# Nanobody variants against a helical face of a DtxR-type protein

The surface covered by this nanobody lies on an HTH dtxR-type domain-containing protein from Eubacteriales. It is formed by helices and a short adjoining loop, where hydrophobic side chains sit among charged ones. All structures and binding outcomes described here were computed, and none was measured experimentally.

Target sequence: MEGLLLKIQESAENYLETILIISLRQEHVRSIDIVNELDFSKPSVSVAMKNLRLNGYIKMDSNGFITLTDAGRQIAETIYERHTLLSKWLTKLGVEPQIAAADACRIEHVISKESFEAIKKHTQNSISEQ

Starting nanobody: QVQLQESGGGLVQAGGSLRLSCAASGFTSWIYTDGWYRQAPGKEREFVAWIDFFGDEGYADSVKGRFTISRDNAKNTVYLQMNSLKPEDTAVYYCARKTSLSADVKRYWGQGTQVTVSS

The predicted pose of the binder on its target:
Amino acid sequence: MEGLLLKIQESAENYLETILIISLRQEHVRSIDIVNELDFSKPSVSVAMKNLRLNGYIKMDSNGFITLTDAGRQIAETIYERHTLLSKWLTKLGVEPQIAAADACRIEHVISKESFEAIKKHTQNSISEQ
Amino acid sequence: QVQLQESGGGLVQAGGSLRLSCAASGFTSWIYTDGWYRQAPGKEREFVAWIDFFGDEGYADSVKGRFTISRDNAKNTVYLQMNSLKPEDTAVYYCARKTSLSADVKRYWGQGTQVTVSS
């Protein structure tokens, strides 16, 4: 049960982060953009979007344009920030950038808020000195 | 407060190269994607290229293979290397940063830099 719930949470967080990322690149986000970004099947993405909408994390208008709700955006922003800061942190520690980004992606969903905030404080002091 | 400042525009002959720079300052959000847009006289502003924090990048079809976007995180500066320039590349080039911070997704624009490609 616990492992399954974590897997569902990670999947939802991945979709929400992806919606945010696409929205920073272009004006509108549609399901096909998510399909292309994640290389998932159209039926899988369709089911995920329906679940996210029903749980109040996204809205979809009559044109099929997807937007994050406040709740969805808070989750997406948290995961994105974790991804970027953990990637910078690992790179600064000497990890090759592609490996750092991949490992940050694995860590971002499971790290505690307390641990992330400690890393953030440390890296922000180091980054701001650059 | 927040500022995007472009430089590097100018007059260049067709086939030539220019490198545009955009220095960002005053931004507090870590959640952003940087890009370049251009606007020719009498036309709407059009997308040229984007780059995100992770180093992923994308290009308009009209510039693929000729333009390269890059970023120097230490200088908080994004670049556009423009090679094999054509007269149709003549435009005002705008740097843009699109951020997400709490309740707001916002796009910020620089003042623009003129690029003129003569035949």
């Amino acid at each position: 049960m616990e492992g399954l719930l974590l897997k569902i949470q990670e999947s939802a967080e991945n979709y929400l982060e992806t919606i945010l990322i696409i929205s920073l690149r272009q004006e509108h986000v549609r399901s096909i953009d998510i399909v292309n970004e994640l290389d998932f099947s159209k039926p899988s993405v369709s089911v995920a979007m329906k679940n996210l909408r029903l749980n109040g994390y996204i809205k979809m208008d009559s044109n099929g344009f997807i937007t994050l709700t406040d709740a969805g955006r808070q989750i997406a922003e948290t995961i994105y920030e974790r991804h970027t800061l953990l990637s910078k942190w690992l790179t600064k520690l000497g990890v090759e950038p592609q490996i750092a980004a991949a490992d940050a992606c694995r860590i971002e969903h499971v790290i505690s808020k307390e641990s992330f905030e400690a890393i953030k404080k440390h890296t922000q002091n180091s980054i701001s000195e650059q | 407060q927040v500022q995007l400042q472009e430089s590097g525009g100018g007059l260049v002959q067709a086939g030539g190269s220019l490198r545009l720079s955009c220095a960002a300052s005053g931004f507090t959000s870590w959640i952003y994607t940087d890009g370049w847009y251009r606007q020719a006289p009498g036309k709407e502003r059009e997308f040229v290229a984007w780059i995100d924090f992770f180093g992923d990048e994308g290009y308009a079809d009209s510039v693929k293979g000729r333009f390269t976007i890059s970023r120097d995180n230490a200088k908080n500066t994004v670049y556009l290397q423009m090679n094999s320039l054509k007269p149709e590349d003549t435009a005002v080039y705008y740097c843009a940063r699109k951020t997400s911070l709490s309740a707001d997704v916002k796009r910020y624009w620089g003042q623009g830099t003129q690029v003129t490609v003569s035949s």

Residues are numbered sequentially along each chain, without an antibody numbering scheme. Each trial applied its mutations together to the best design so far, called the current lead. Mutations always refer to the binder, whose binding loops are CDR1, CDR2 and CDR3.

## The loops facing target Tyr80 and Arg73

Trial 1 combined F54L and S102R, and predicted binding was greatly reduced. In the starting design, binder Phe54 rested against target Tyr80, His83 and Thr84, while the backbone of binder Ser102 hydrogen-bonded to target Arg73. The variant could not be placed reliably. Leucine may have covered the patch poorly, or the new arginine may have repelled Arg73.

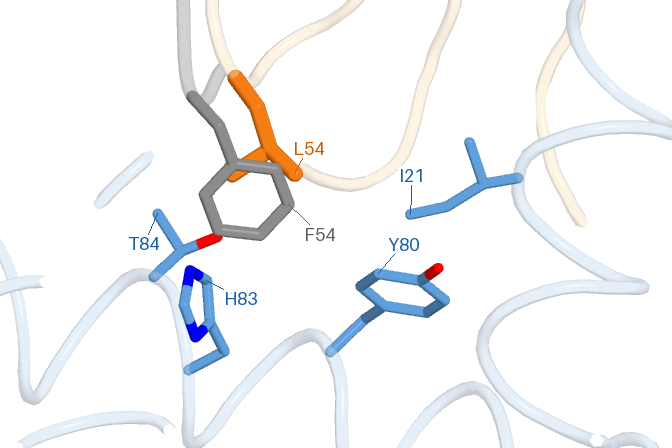
F54L is shown with target Ile21, Tyr80, His83 and Thr84, with the old side chain gray, the new one orange and target residues blue. Here and below, any dashes link polar atoms that lie close in one sampled model; the discussion ignores those that don't recur across predictions.

In trial 2, Y32H and A103V sharply reduced predicted binding. Binder Tyr32 had made a backbone hydrogen bond to target Tyr80, and binder Ala103 had only grazed target Arg73. Histidine retains the same backbone groups, so these contacts did not explain why the modelled complex became uncertain.

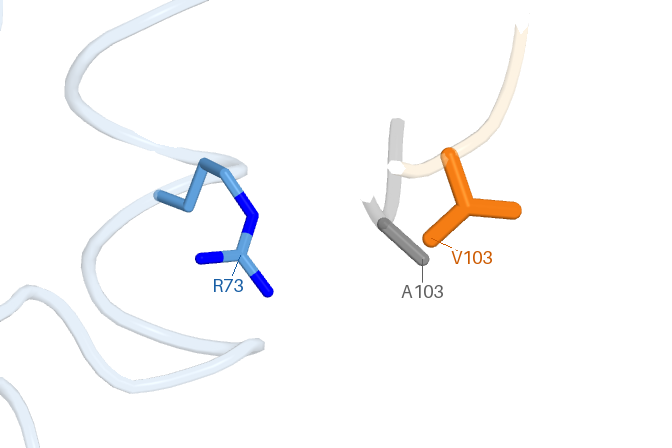
A103V is overlaid on the earlier design's pose beside target Arg73.

Trial 3 introduced F53Q, K98M and A103I, with a large reduction in predicted binding. Binder Phe53 had lain against target Thr84 and Lys88. Binder Lys98 had contacted target Leu24 and hydrogen-bonded to the backbone of Ser23 and Gln26. No dependable arrangement emerged, possibly because a methionine side chain cannot donate such bonds, although the other mutations may have contributed.

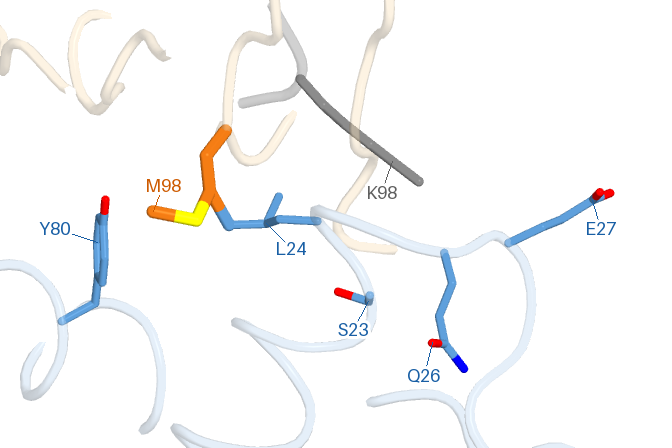
K98M is shown with target Ser23, Leu24, Gln26, Glu27 and Tyr80.

With F53G and D104S in trial 4, predicted binding improved, and the variant became the current lead. Binder position 53 exchanged its packing against target Thr84 and Lys88 for a backbone hydrogen bond to Tyr80. Binder position 104 lost a marginal contact with target Arg73. Glycine, being small and flexible, may have let CDR2 settle closer to the helix, but its effect was not isolated.

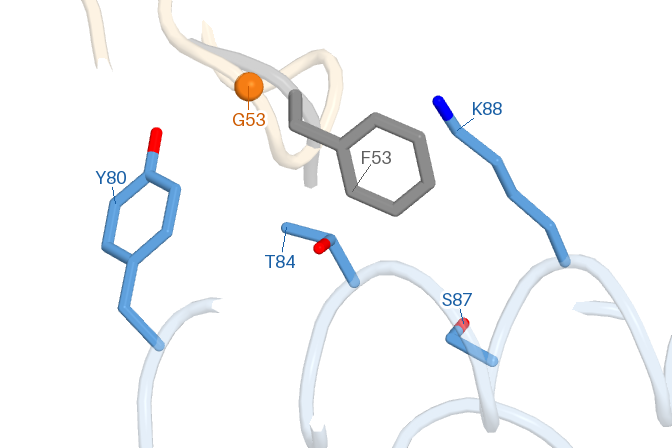
F53G is shown with target Tyr80, Thr84, Ser87 and Lys88.

## CDR1 and the tip of CDR3

Trial 5 paired I31Y with S102G and strongly reduced predicted binding. Binder Ile31 had nestled against target Glu77 and Tyr80, whereas binder Ser102 by then only brushed target Asp70, Arg73 and Glu77. The variant's placement was unresolved. Tyrosine may have been too bulky for the space, and glycine may have loosened CDR3.

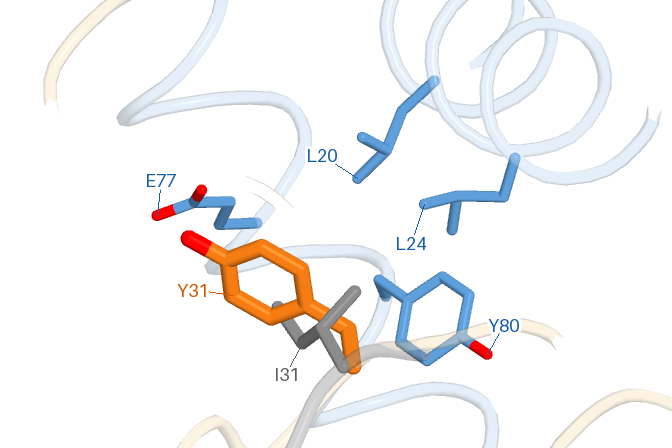
I31Y is overlaid on the earlier design's pose with target Leu20, Leu24, Glu77 and Tyr80.

After T33E and S102N in trial 6, predicted binding was greatly reduced. Binder Thr33 had sat against target Leu24, and the variant yielded no trustworthy complex. One plausible cause was the cost of stripping water from a charged glutamate beside a hydrophobic side chain.

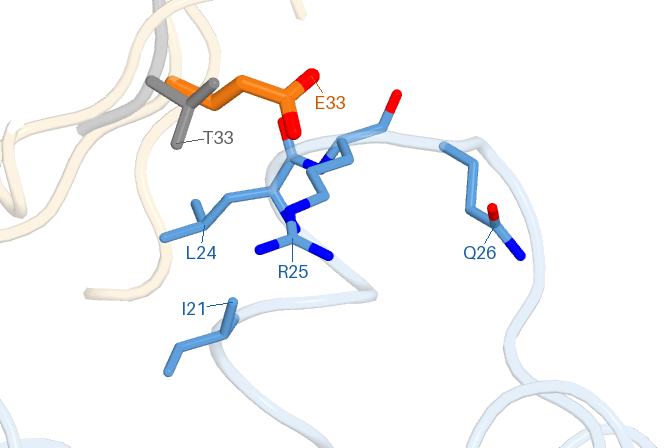
T33E is overlaid on the earlier design's pose with target Ile21, Leu24, Arg25 and Gln26.

## Around target Arg25

D52Q and F54I, in trial 7, reduced predicted binding by a wide margin. Binder Asp52 had formed a salt bridge with target Arg25; glutamine instead hydrogen-bonded to that arginine and to the backbone of target Ile21. Binder Ile54 merely skimmed target Ser87, giving up the ring's packing against Ile21, Tyr80, His83 and Thr84. Binder Gly53 also lost its bond to Tyr80. The neutral hydrogen bonds apparently could not offset these losses.

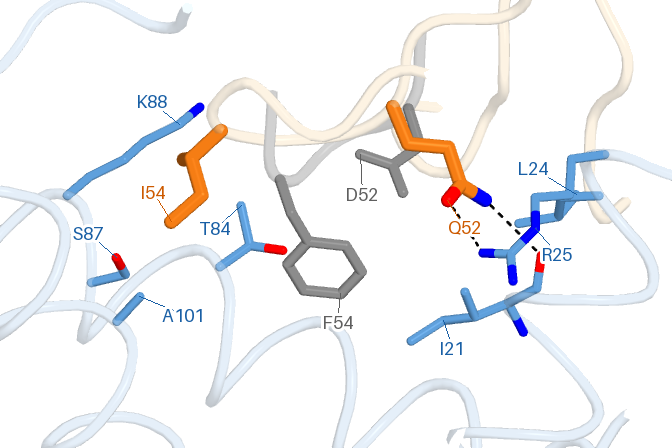
F54I and D52Q are shown with target Ile21, Leu24, Arg25, Thr84, Ser87, Lys88 and Ala101.

Trial 8 made W50D and D52L, and predicted binding was much reduced. In the current lead, binder Trp50 lay against target Arg25 while binder Asp52 paired with its charge. An aromatic face and a carboxylate both suit arginine. The variant had no reliable placement, suggesting that an acid at position 50 could not replace this arrangement.

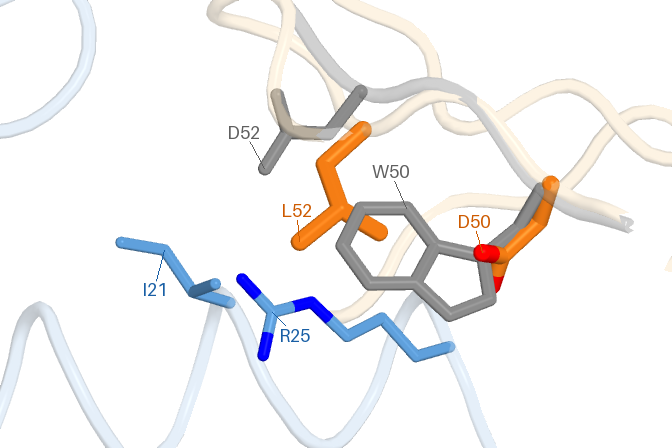
D52L and W50D are overlaid on the earlier design's pose with target Ile21 and Arg25.

In trial 9, W50Y and K98N reduced predicted binding. Binder Tyr50 kept the packing against target Arg25 and added a hydrogen bond to it, while binder Val105 gained contact with target Ser23. Binder Asn98 touched target Leu24 and bonded to its backbone, but lysine's bonds to Ser23 and Gln26 were gone. The length and charge of lysine may have mattered more than the added contacts.

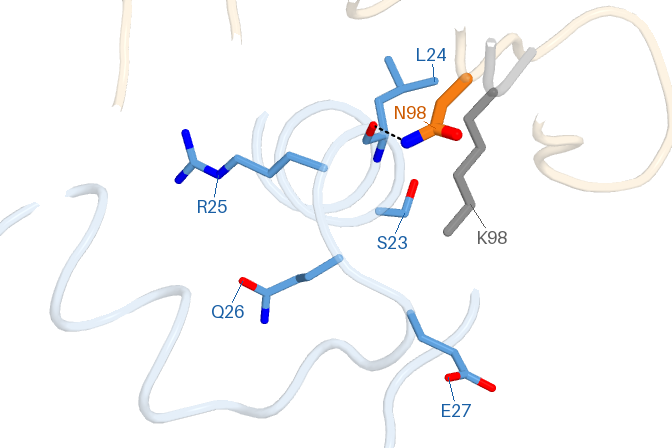
K98N is shown with target Ser23, Leu24, Arg25, Gln26 and Glu27.

## The rim at target Glu81 and the patch at His83

Trial 10 brought together W30I, E57T and A103S; predicted binding improved, and all three were carried forward. Binder Ile30 leaned on target Glu81, as tryptophan had in the preceding lead. Binder positions 57 and 103 had no persistent target contact before or after, so the contacts left the gain unexplained.

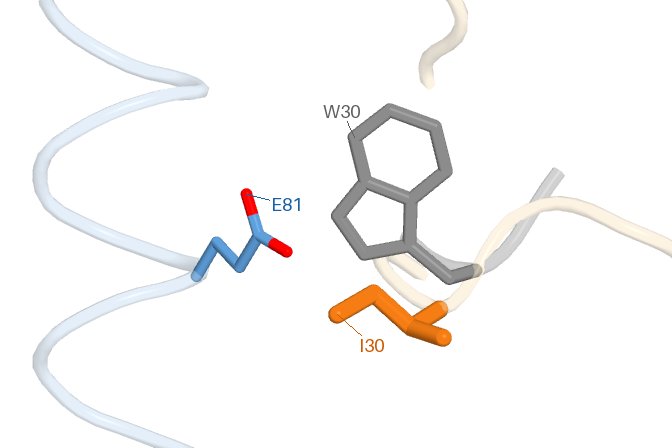
W30I is shown beside target Glu81.

F54Y and L101G followed in trial 11 and improved predicted binding, giving a new current lead. Binder Tyr54 preserved the packing against target Ile21, Tyr80, His83 and Thr84, and also contacted and hydrogen-bonded to Glu17. Binder position 101 remained in faint contact with target Glu77, while binder Val105 gained packing against target Leu24. Tyrosine's hydroxyl offered a plausible explanation, adding a donor without sacrificing the ring, although glycine may also have helped CDR3 adjust.

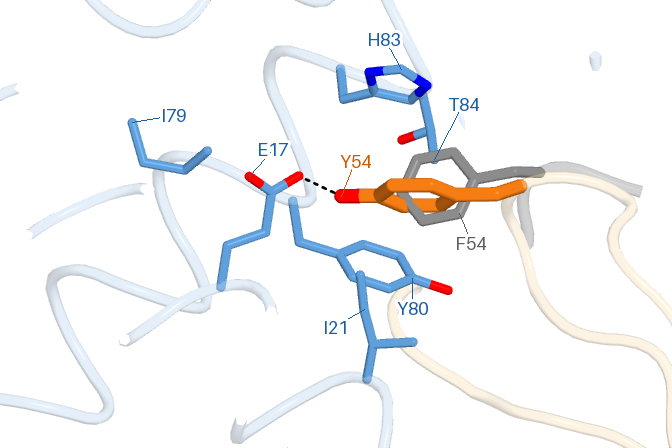
F54Y is shown with target Glu17, Ile21, Ile79, Tyr80, His83 and Thr84.

Trial 12 combined I30N, Y54L and S100R, which greatly reduced predicted binding. Binder Asn30 left target Glu81 and only grazed Tyr80. Binder Leu54 retained most of the packing but lost target Glu17. Binder Ser100 had hydrogen-bonded to target Arg73 and Glu77; arginine formed a salt bridge with Glu77 but pressed its positive charge close to Arg73. Both repulsion and lost contacts could have contributed.

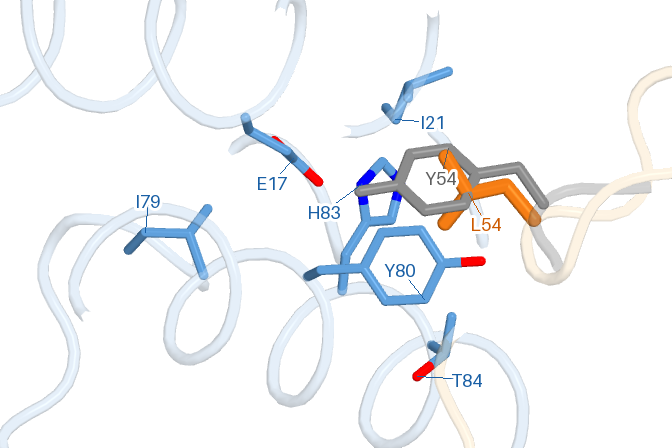
Y54L is shown with target Glu17, Ile21, Ile79, Tyr80, His83 and Thr84.

With G53S, Y54Q and D56W in trial 13, predicted binding was sharply reduced. Binder Ser53 still hydrogen-bonded to target Tyr80. Binder Gln54 touched target His83 and bonded to Thr84, but no longer reached Glu17, Ile21 or Tyr80. Binder Asp56 had formed a salt bridge with target Arg25, whereas tryptophan found no lasting partner. The loss of ring packing, charge pairing or both was the likely cause.

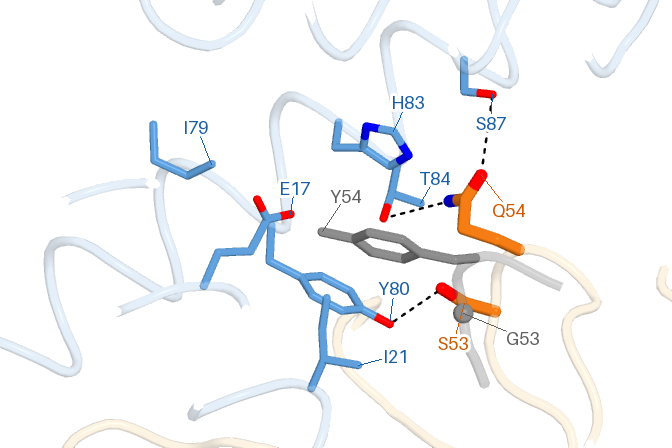
Y54Q and G53S are shown with target Glu17, Ile21, Ile79, Tyr80, His83, Thr84 and Ser87.

## CDR3 and its neighbouring loops

Trial 14 introduced G53Y, K98R and T99G, and the reduction in predicted binding was large. Binder Gly53 had bonded to target Tyr80, binder Lys98 had engaged the target backbone, and binder Thr99 had lightly touched target Leu24. With no credible model of the complex, crowding at position 53, altered bonding geometry at 98 and added flexibility at 99 all remained possible.

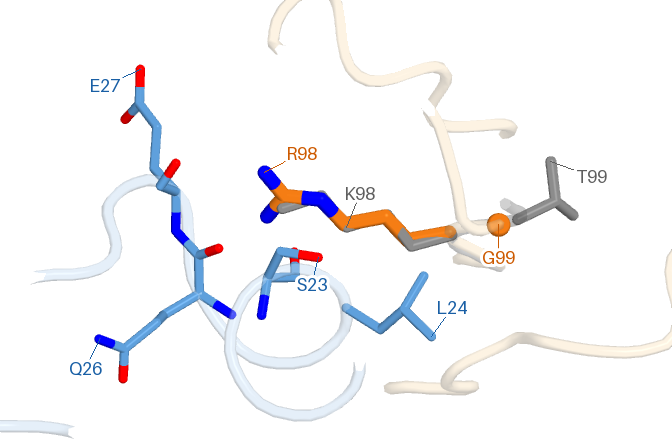
K98R and T99G are overlaid on the earlier design's pose with target Ser23, Leu24, Gln26 and Glu27.

S100K and S103Y, in trial 15, strongly reduced predicted binding. Binder Lys100 lay against target Glu77 in a salt bridge but lacked serine's bond to Arg73. Binder position 103, previously just brushing target Asp70 and Arg73, gained a backbone hydrogen bond to the latter. Like trial 12, this suggested that a small hydroxyl suited these oppositely charged target residues better than a long cation.

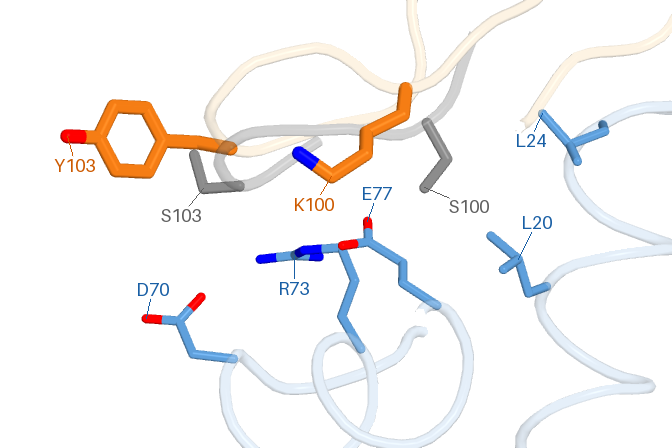
S100K and S103Y are shown with target Leu20, Leu24, Asp70, Arg73 and Glu77.

Trial 16 made I30L, S102D and S104Q, leaving predicted binding essentially unchanged and the current lead in place. Binder Leu30 traded packing against target Glu81 for a glancing contact with Tyr80. Binder position 102 lost its slight contact with target Arg73, while 104 kept one. These peripheral positions appeared to tolerate some variation.

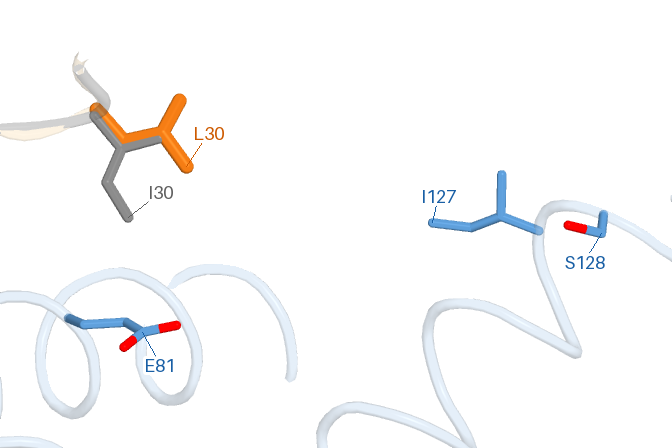
I30L is shown with target Glu81, Ile127 and Ser128.

In trial 17, Y54W and S102T reduced predicted binding. Binder Trp54 rested on target Ile21, Tyr80 and His83 and hydrogen-bonded to Thr84, but lost Glu17. Binder Thr102, like serine, scarcely met target Arg73. The backbone bonds from binder Tyr32 and Gly53 to target Tyr80 also disappeared, suggesting that the larger ring displaced the surrounding loops.

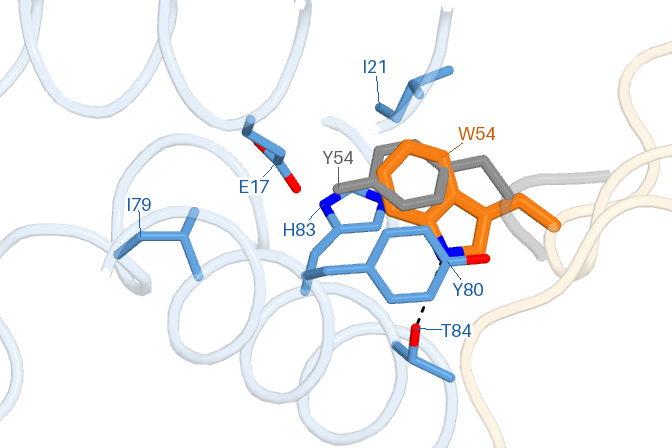
Y54W is shown with target Glu17, Ile21, Ile79, Tyr80, His83 and Thr84.

Trial 18 combined T99F, S100G and S104L, and predicted binding was greatly reduced. Binder Ser100 had bonded to target Arg73 and Glu77, while binder positions 99 and 104 had made only marginal contacts. The variant could not be positioned with confidence, perhaps because glycine lacks the hydroxyl or because the bulkier neighbours reshaped CDR3.

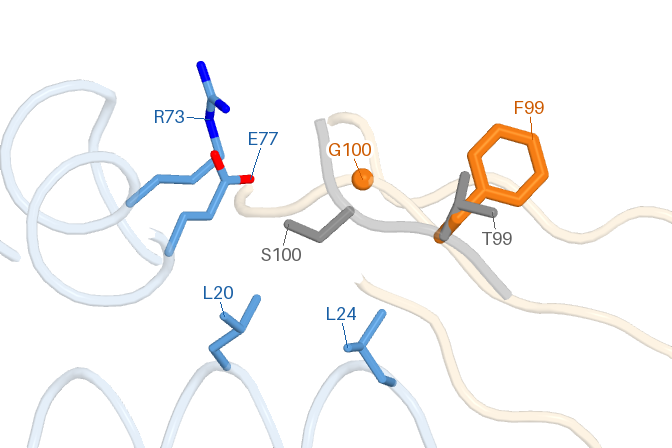
S100G and T99F are shown with target Leu20, Leu24, Arg73 and Glu77.

## The interface as a whole

The best design came from trial 11 and carried W30I, F53G, F54Y, E57T, L101G, A103S and D104S. Its interface was modelled with confidence, and its predicted binding was greatly improved over the start.

Final sequence: QVQLQESGGGLVQAGGSLRLSCAASGFTSIIYTDGWYRQAPGKEREFVAWIDGYGDTGYADSVKGRFTISRDNAKNTVYLQMNSLKPEDTAVYYCARKTSGSSSVKRYWGQGTQVTVSS

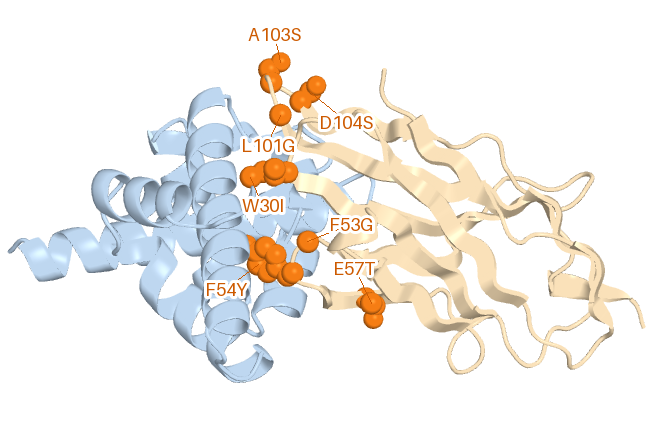
The final complex is shown with the target pale blue, the binder pale orange and side chains that differ from the start as orange spheres.

Because mutations always came in groups, the preferences of individual positions remained inferences. In CDR2, the predictions favored Gly53, whose backbone bonded to target Tyr80, and Tyr54, which covered target Ile21, Tyr80, His83 and Thr84 while reaching Glu17. Target Arg25 was best served by aromatic and acidic partners, supplied by binder Trp50, Asp52 and Asp56.

In CDR1, they favored compact, uncharged Ile31 and Thr33 on either side of Tyr32, whose backbone also held target Tyr80. In CDR3, they favored the long donor Lys98 for the backbone of target Ser23 and Gln26, and the small, polar Ser100 for target Arg73 and Glu77, with binder Val105 resting on target Leu24. Binder positions 30 and 102 to 104 allowed more variety.

The predictions disfavored variants with a non-aromatic residue or tryptophan at binder position 54, a bulky ring at 31, an acid at 33, a long cation at 100, or the loss of Lys98 or of either acid facing target Arg25.